Designing a minibinder for methionine aminopeptidase

A loop histidine stands out in the binding site of methionine aminopeptidase, the enzyme that removes the initiator methionine from new proteins. The N-terminal end of our 63-residue minibinder gathers around it. None of these binders has been made or tested, so all structures and binding effects are predictions.

Target: MVKLKTLDDIKKIKKANEILARIFSDVIPKYIKPGISTWEIDKICEDYMLSQGAVCATKGYDIGWPYPPYPAATCISVNEEVVHGIPKKTKILQEGDIVSLDIVAKLDGYYGDAACTFPVGKIEQKYQDLIDTTRKARDLGIQQAIKGNRLGDIGHAIQSFCEPKGYSIVRDFCGHGVGFELHEDPYVMNYGRKGEGLVIEEGLVIAIEPMVNMGTHKVKIQKDGWTVKTIDKKRSAHFEHSVAIVDGKPLILSEL

Starting binder: FMFLYMAIVRKLQQILEEEGIKLSKEQAEEVLRLVREWLAQNPEFTYDELEQAIRDAIREVLR

Modelled complex:
Amino acid sequence: MVKLKTLDDIKKIKKANEILARIFSDVIPKYIKPGISTWEIDKICEDYMLSQGAVCATKGYDIGWPYPPYPAATCISVNEEVVHGIPKKTKILQEGDIVSLDIVAKLDGYYGDAACTFPVGKIEQKYQDLIDTTRKARDLGIQQAIKGNRLGDIGHAIQSFCEPKGYSIVRDFCGHGVGFELHEDPYVMNYGRKGEGLVIEEGLVIAIEPMVNMGTHKVKIQKDGWTVKTIDKKRSAHFEHSVAIVDGKPLILSEL
Amino acid sequence: FMFLYMAIVRKLQQILEEEGIKLSKEQAEEVLRLVREWLAQNPEFTYDELEQAIRDAIREVLR
């Protein structure tokens, strides 16, 4: 059942998301360099969230399956890692990498969720093109988050931008409702057909988060129970905003 | 951020819709239990393999 938010709810959800926006714009970019471990990045982000009074909502997250709870404050996915990469002291960023940082903050009972992909040093142009295309695809999807449109309009915009350029859309993960909980109805697909799916209503709050692959859309979960990689080892990029429908239009919550 | 559990639930719902299948609450819980057993035995898998495991679990529950 979809849970619509009041303006008061949205203000609080935005406050949680602003913590993430500050991480992406101010806190972390100067540290994303060759030689830093993903553990160090995780620690910096964790410390910042705690300093702002937030809970690191992924840390200790237990979905009740045979793997241990998610152990870190952030998901840090490098190159062919699509999502849910576990920060490690032994995972060292290298010149030419791309790294996706996905963070969830809980502040005063409300959740923010956002992700960005960063270049590590100088990267090949084809990887910068992947990053730019994925970011643009997210933004085009957001432009469709209008009262009276349907969720399929969002996914269609993303898919129809990316696929003609030779990229593929990860199918097995998608966006979702967010704000009172980390995951709420509805599912927000990154592909689809215009005019299909749930009608977008005032007060809906959703994460729009395309994961775009250079090769096949197909993915494989790793033994750690969390890390997801492309099956062809070609690279993936991930961009996410939390978005509310306010006055019939999309309001991006995960930016300043 | 979307956990694997939510991806499993979404895929289950998609399969049920495609096939025109309705499950009781108890049947859906049993499908998920069977999938969790499969996950415990298969620590590394493609999502095509996961989809097949979900389809197999549905078939078992409806047997």

That histidine is target H183, which meets binder F1, F3 and M6. Elsewhere, the binder's second helix rests on target W65, and binder residues 44 to 48 run alongside target residues K218 to K223.

1. Q14→I appears to have no effect on predicted binding. In the binder's first helix, Q14 only grazes target M189 and Y191, and isoleucine finds no lasting partner. Nearby, binder K11 gains a salt bridge to target D172 while binder R10 loses its hydrogen bond to the D172 backbone. We keep Q14.

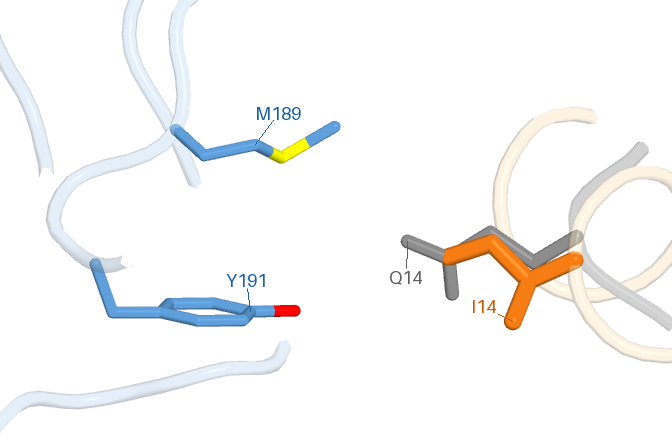
Q14→I near target M189 and Y191, with the old side chain gray, the new one orange and target residues blue. The close-ups each come from a single predicted structure, whose polar contacts are dashed; the text goes by what most predictions agree on, which may be fewer bonds.

2. Let's talk about M6→L. It leaves predicted binding about the same. In the first helix, leucine keeps methionine's contact with target H183 and its backbone hydrogen bond to Y187, but no longer packs against Y187. That packing seems dispensable. M6 stays.

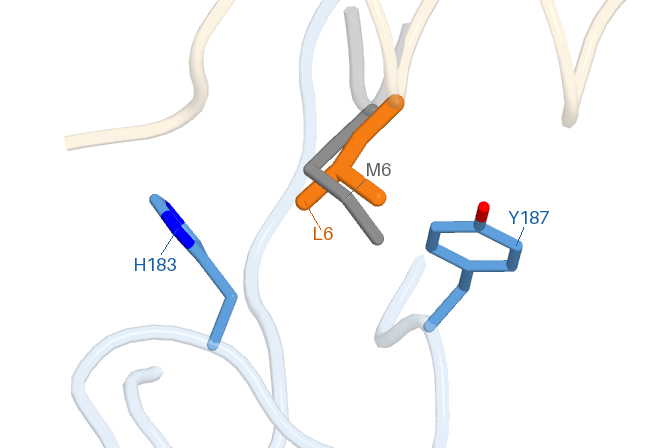
M6→L beside target H183 and Y187.

3. If we make P43→A, the variant is expected to match the best design so far. This loop proline only brushes target I221, Q222 and K223, and alanine brushes the latter two, so little seems at stake. P43 stays.

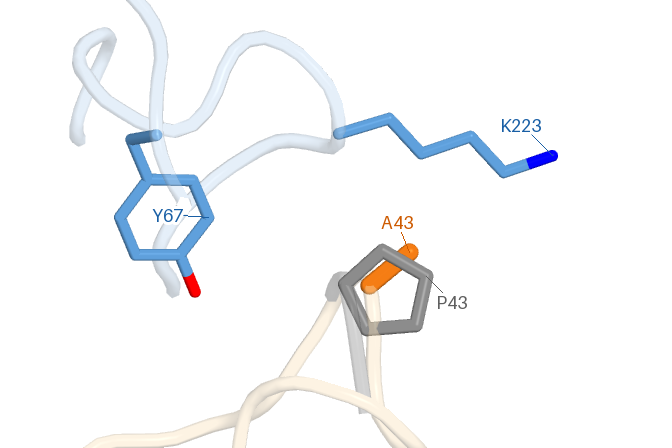
P43→A with target Y67 and K223.

4. This round evaluates M6→Q/L39→I, and the result is modelled to bind about as tightly as the best design so far. Glutamine gives up methionine's hold on target H183 and Y187, while isoleucine in the second helix extends leucine's contact with target W65 to P66 and Y67. The effects may cancel, or both may be small. Neither substitution is kept.

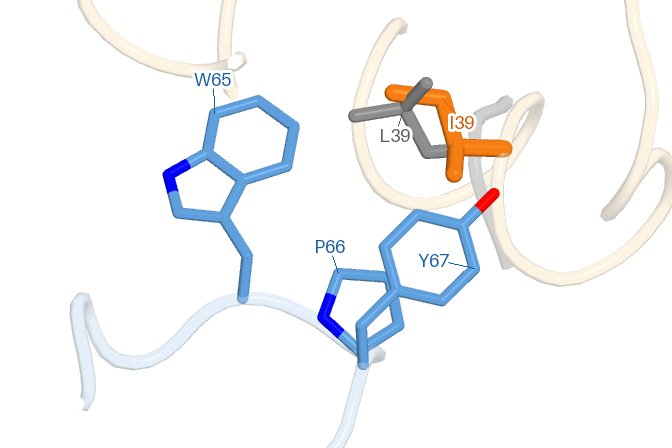
L39→I beside target W65, P66 and Y67.

5. With F45→Y/Y47→K, the binder is predicted to bind far less avidly. Beforehand, binder F45 and Y47 pair backbone to backbone with target strand residues I221 and V219, and the Y47 ring lies against target D172, F173 and V219. The variant cannot be placed reliably, so its contacts are unknown. Lysine may suit that partly nonpolar patch poorly, but this round cannot separate the substitutions. Both are dropped.

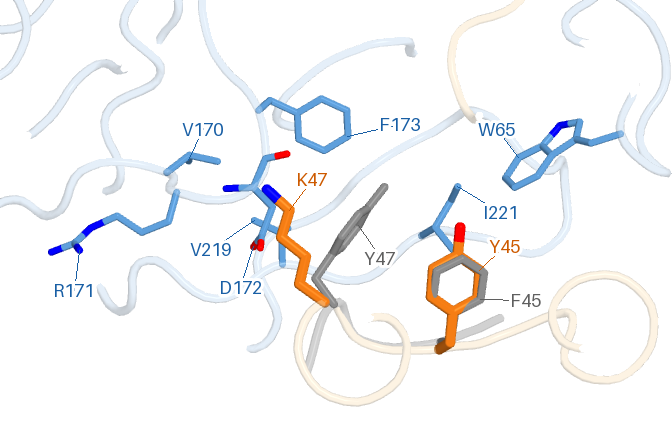
F45→Y/Y47→K laid onto the earlier design's pose, near target D172, F173, V219 and I221.

6. The computed affinity of the M6→W variant comes out about even with the best design so far. Like leucine, tryptophan keeps the contact with target H183 and the backbone bond to Y187, suggesting that side-chain size matters little here. We retain M6.

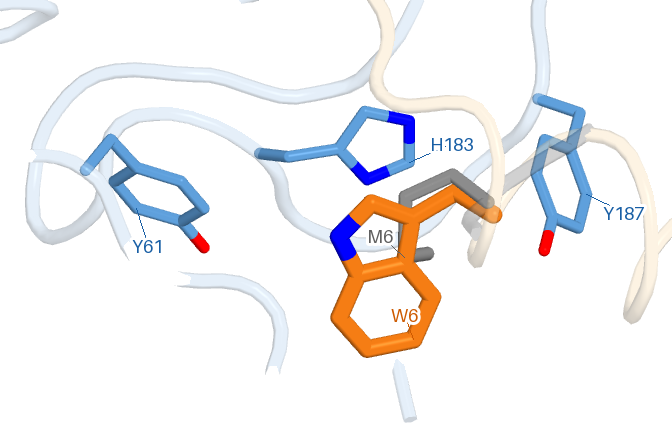
M6→W with target Y61, H183 and Y187.

7. E44→M/D48→N appears to impair predicted binding severely. Binder E44 originally lies against target K220 and K223, and binder D48 forms a salt bridge with target K218. Removing both negative charges beside these lysines plausibly costs attraction, but the variant's placement is too uncertain to show new contacts, and neither substitution can be blamed alone. Both acids stay.

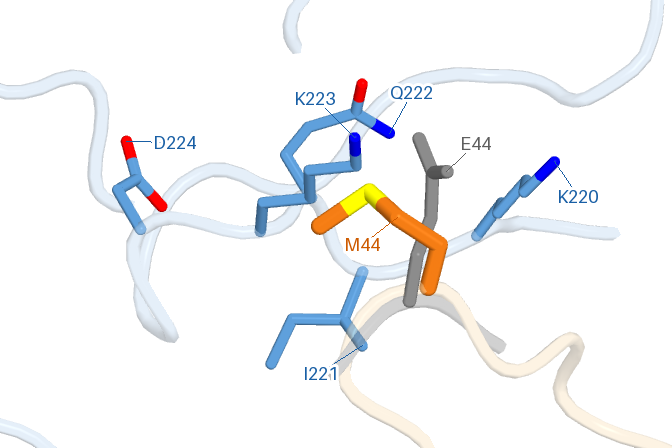
E44→M laid onto the earlier design's pose, beside target K220 through D224.

8. Let's talk about R10→L. It helps predicted binding. From the first helix, arginine hydrogen-bonds to the backbone of target R171 and D172 and touches C174, Y187 and M189. Leucine keeps only the Y187 and M189 contacts. A compact nonpolar group may suit those side chains better than a flexible, charged one that must shed water. L10 is carried forward.

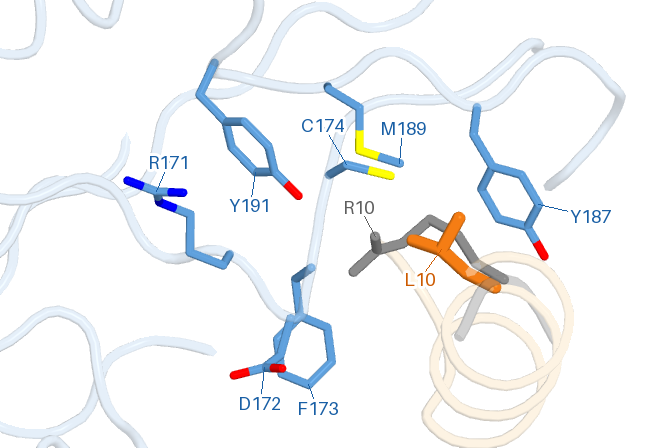
R10→L among target R171, D172, C174, Y187 and M189.

9. If we make F3→D, the variant is predicted to outperform the best design so far. In that design, this loop phenylalanine rests on target Y61 and W226. Aspartate hydrogen-bonds to target Y61 and H183 and also lies against I63, so it probably satisfies polar groups that phenylalanine cannot. Binder F1 also gains contact with target Y61, and binder Q14 a hydrogen bond to target Y191. We adopt D3.

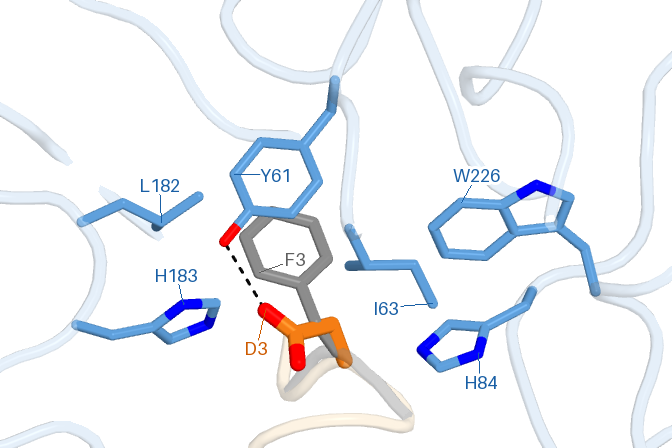
F3→D among target Y61, I63, H183 and W226.

10. Here it is F1→R under evaluation, and it gives a looser predicted binder than the best design so far. F1 fills a pocket lined by target T58, Y61, C75, H84, V104, L182 and H183. Arginine preserves most of the backbone hydrogen bonds and lies against D102, but loses the packing with Y61, H84, L182 and H183. The ring probably fits these walls better, and F1 stays.

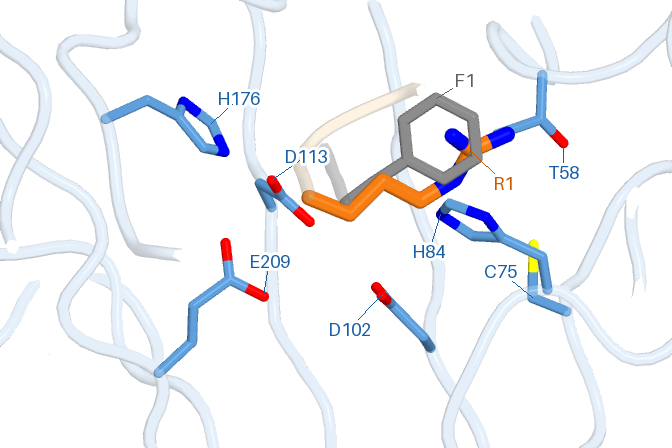
F1→R among target T58, C75, H84, D102, D113, H176 and E209.

11. With V9→A, the modelled binder may well bind just as before. Either side chain only skims target Y187 from the first helix. Binder Y5 picks up contacts with target W65 and Y67, without evident benefit. V9 stays.

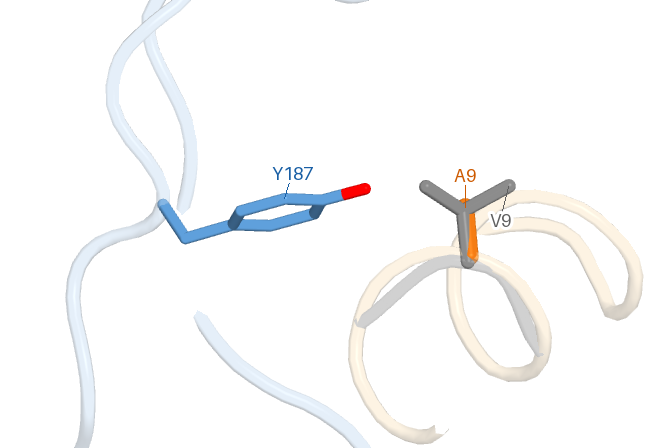
V9→A near target Y187.

12. The predicted affinity of the E37→G variant, set against the best design so far, comes out about even. This second-helix position scarcely reaches target W65 with either residue, which may explain its tolerance. We keep E37.

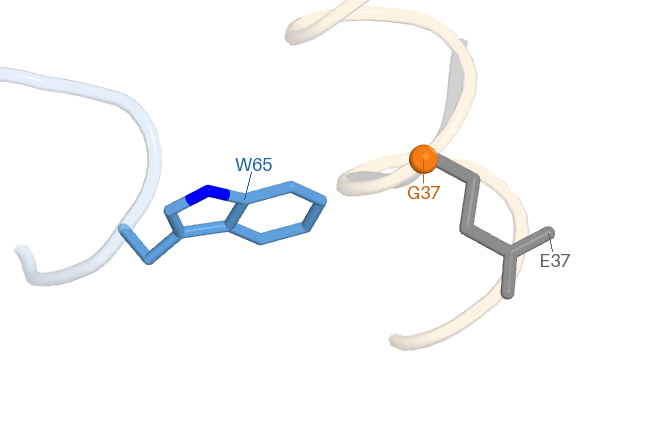
E37→G near target W65.

13. D48→E appears to leave computed binding essentially unchanged. In the third helix, the longer acid preserves both the packing and the salt bridge with target K218, suggesting that either length can deliver the charge. D48 stays.

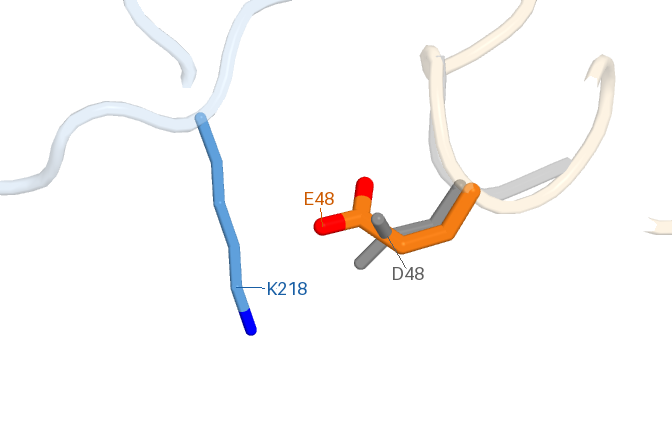
D48→E beside target K218.

14. Consider E44→Y. It hurts predicted binding. Tyrosine keeps this loop position's contacts with target K220, Q222 and K223 and adds I221, so lost packing is no explanation. More likely the lysines favor a negative neighbor, which also fits round 7. E44 stays.

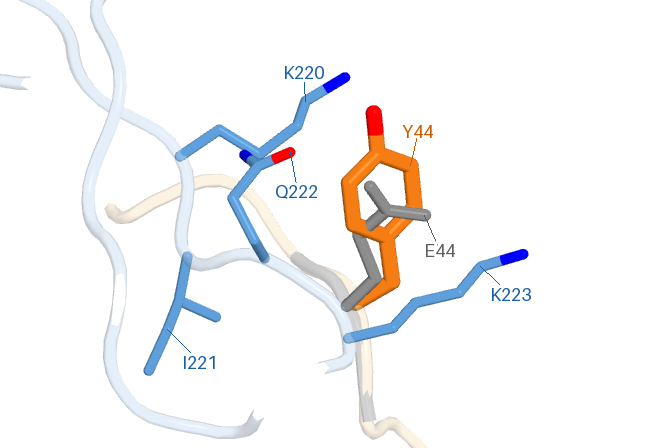
E44→Y beside target K220, I221, Q222 and K223.

15. If D3→I goes ahead, the best design so far is expected to remain the better binder. Isoleucine touches target Y61, I63, H183 and W226 but cannot make aspartate's hydrogen bonds, and binder F1 loses contact with target Y61. With phenylalanine and isoleucine both trailing aspartate, hydrogen bonding seems worth more here than nonpolar bulk. We keep D3.

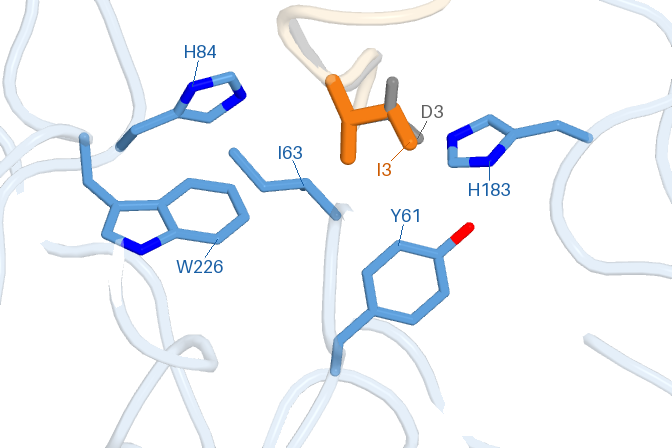
D3→I among target Y61, I63, H183 and W226.

16. This round evaluates F45→Y/Y47→M, and the result is a tighter predicted binder than the best design so far. Both backbone bonds to the target strand survive, and Y45 rests on target I221 as phenylalanine did. M47 keeps target D172 and V219 but trades F173 for I221, while binder L4 settles against target H84, F173 and W226. Flexible methionine may allow closer seating, though neither substitution is tried alone. Since F45→Y also occurs in round 5, lysine is the likelier cause of that setback, albeit in a different background. Both substitutions are kept.

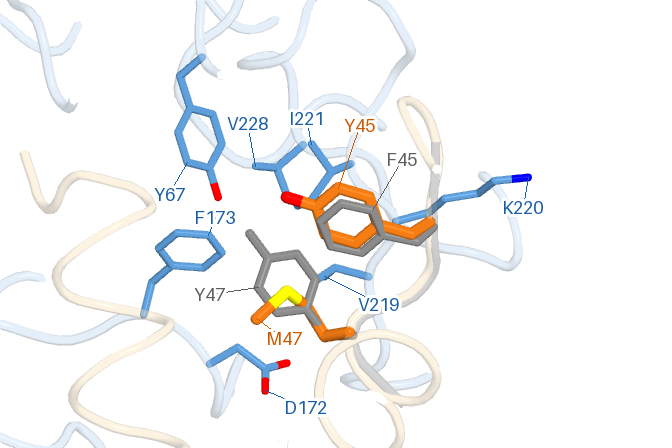
F45→Y/Y47→M near target D172, F173, V219 and I221.

The best design overall carries F3→D/R10→L/F45→Y/Y47→M. It has a confidently modelled interface and is predicted to bind far better than the starting binder.

Final binder: FMDLYMAIVLKLQQILEEEGIKLSKEQAEEVLRLVREWLAQNPEYTMDELEQAIRDAIREVLR

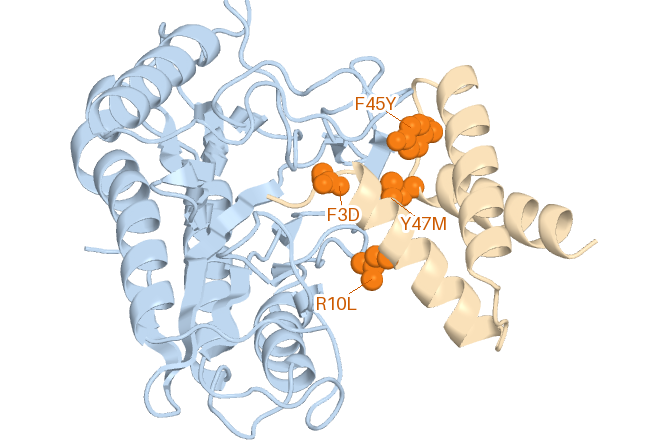
The whole final complex, with the target pale blue, the binder pale orange and side chains that differ from the start as orange spheres.

What does this target want from a binder? Around target H183, the predictions favor phenylalanine at binder position 1, its ring in the pocket and its backbone hydrogen-bonded, and aspartate at position 3 to engage target Y61 and H183. At position 10 they favor nonpolar leucine against target Y187 and M189. Along the target strand, they favor backbone pairing through binder positions 45 and 47, with tyrosine and methionine the best combination tried, flanked by acids at 44 and 48 facing the target's lysines.

Binder positions 6, 9, 14, 37, 39 and 43 tolerate the substitutions tried, without predicted gain. The predictions argue against arginine at 1 or 10, nonpolar side chains at 3, removing the negative charge beside the lysines, and probably lysine at 47.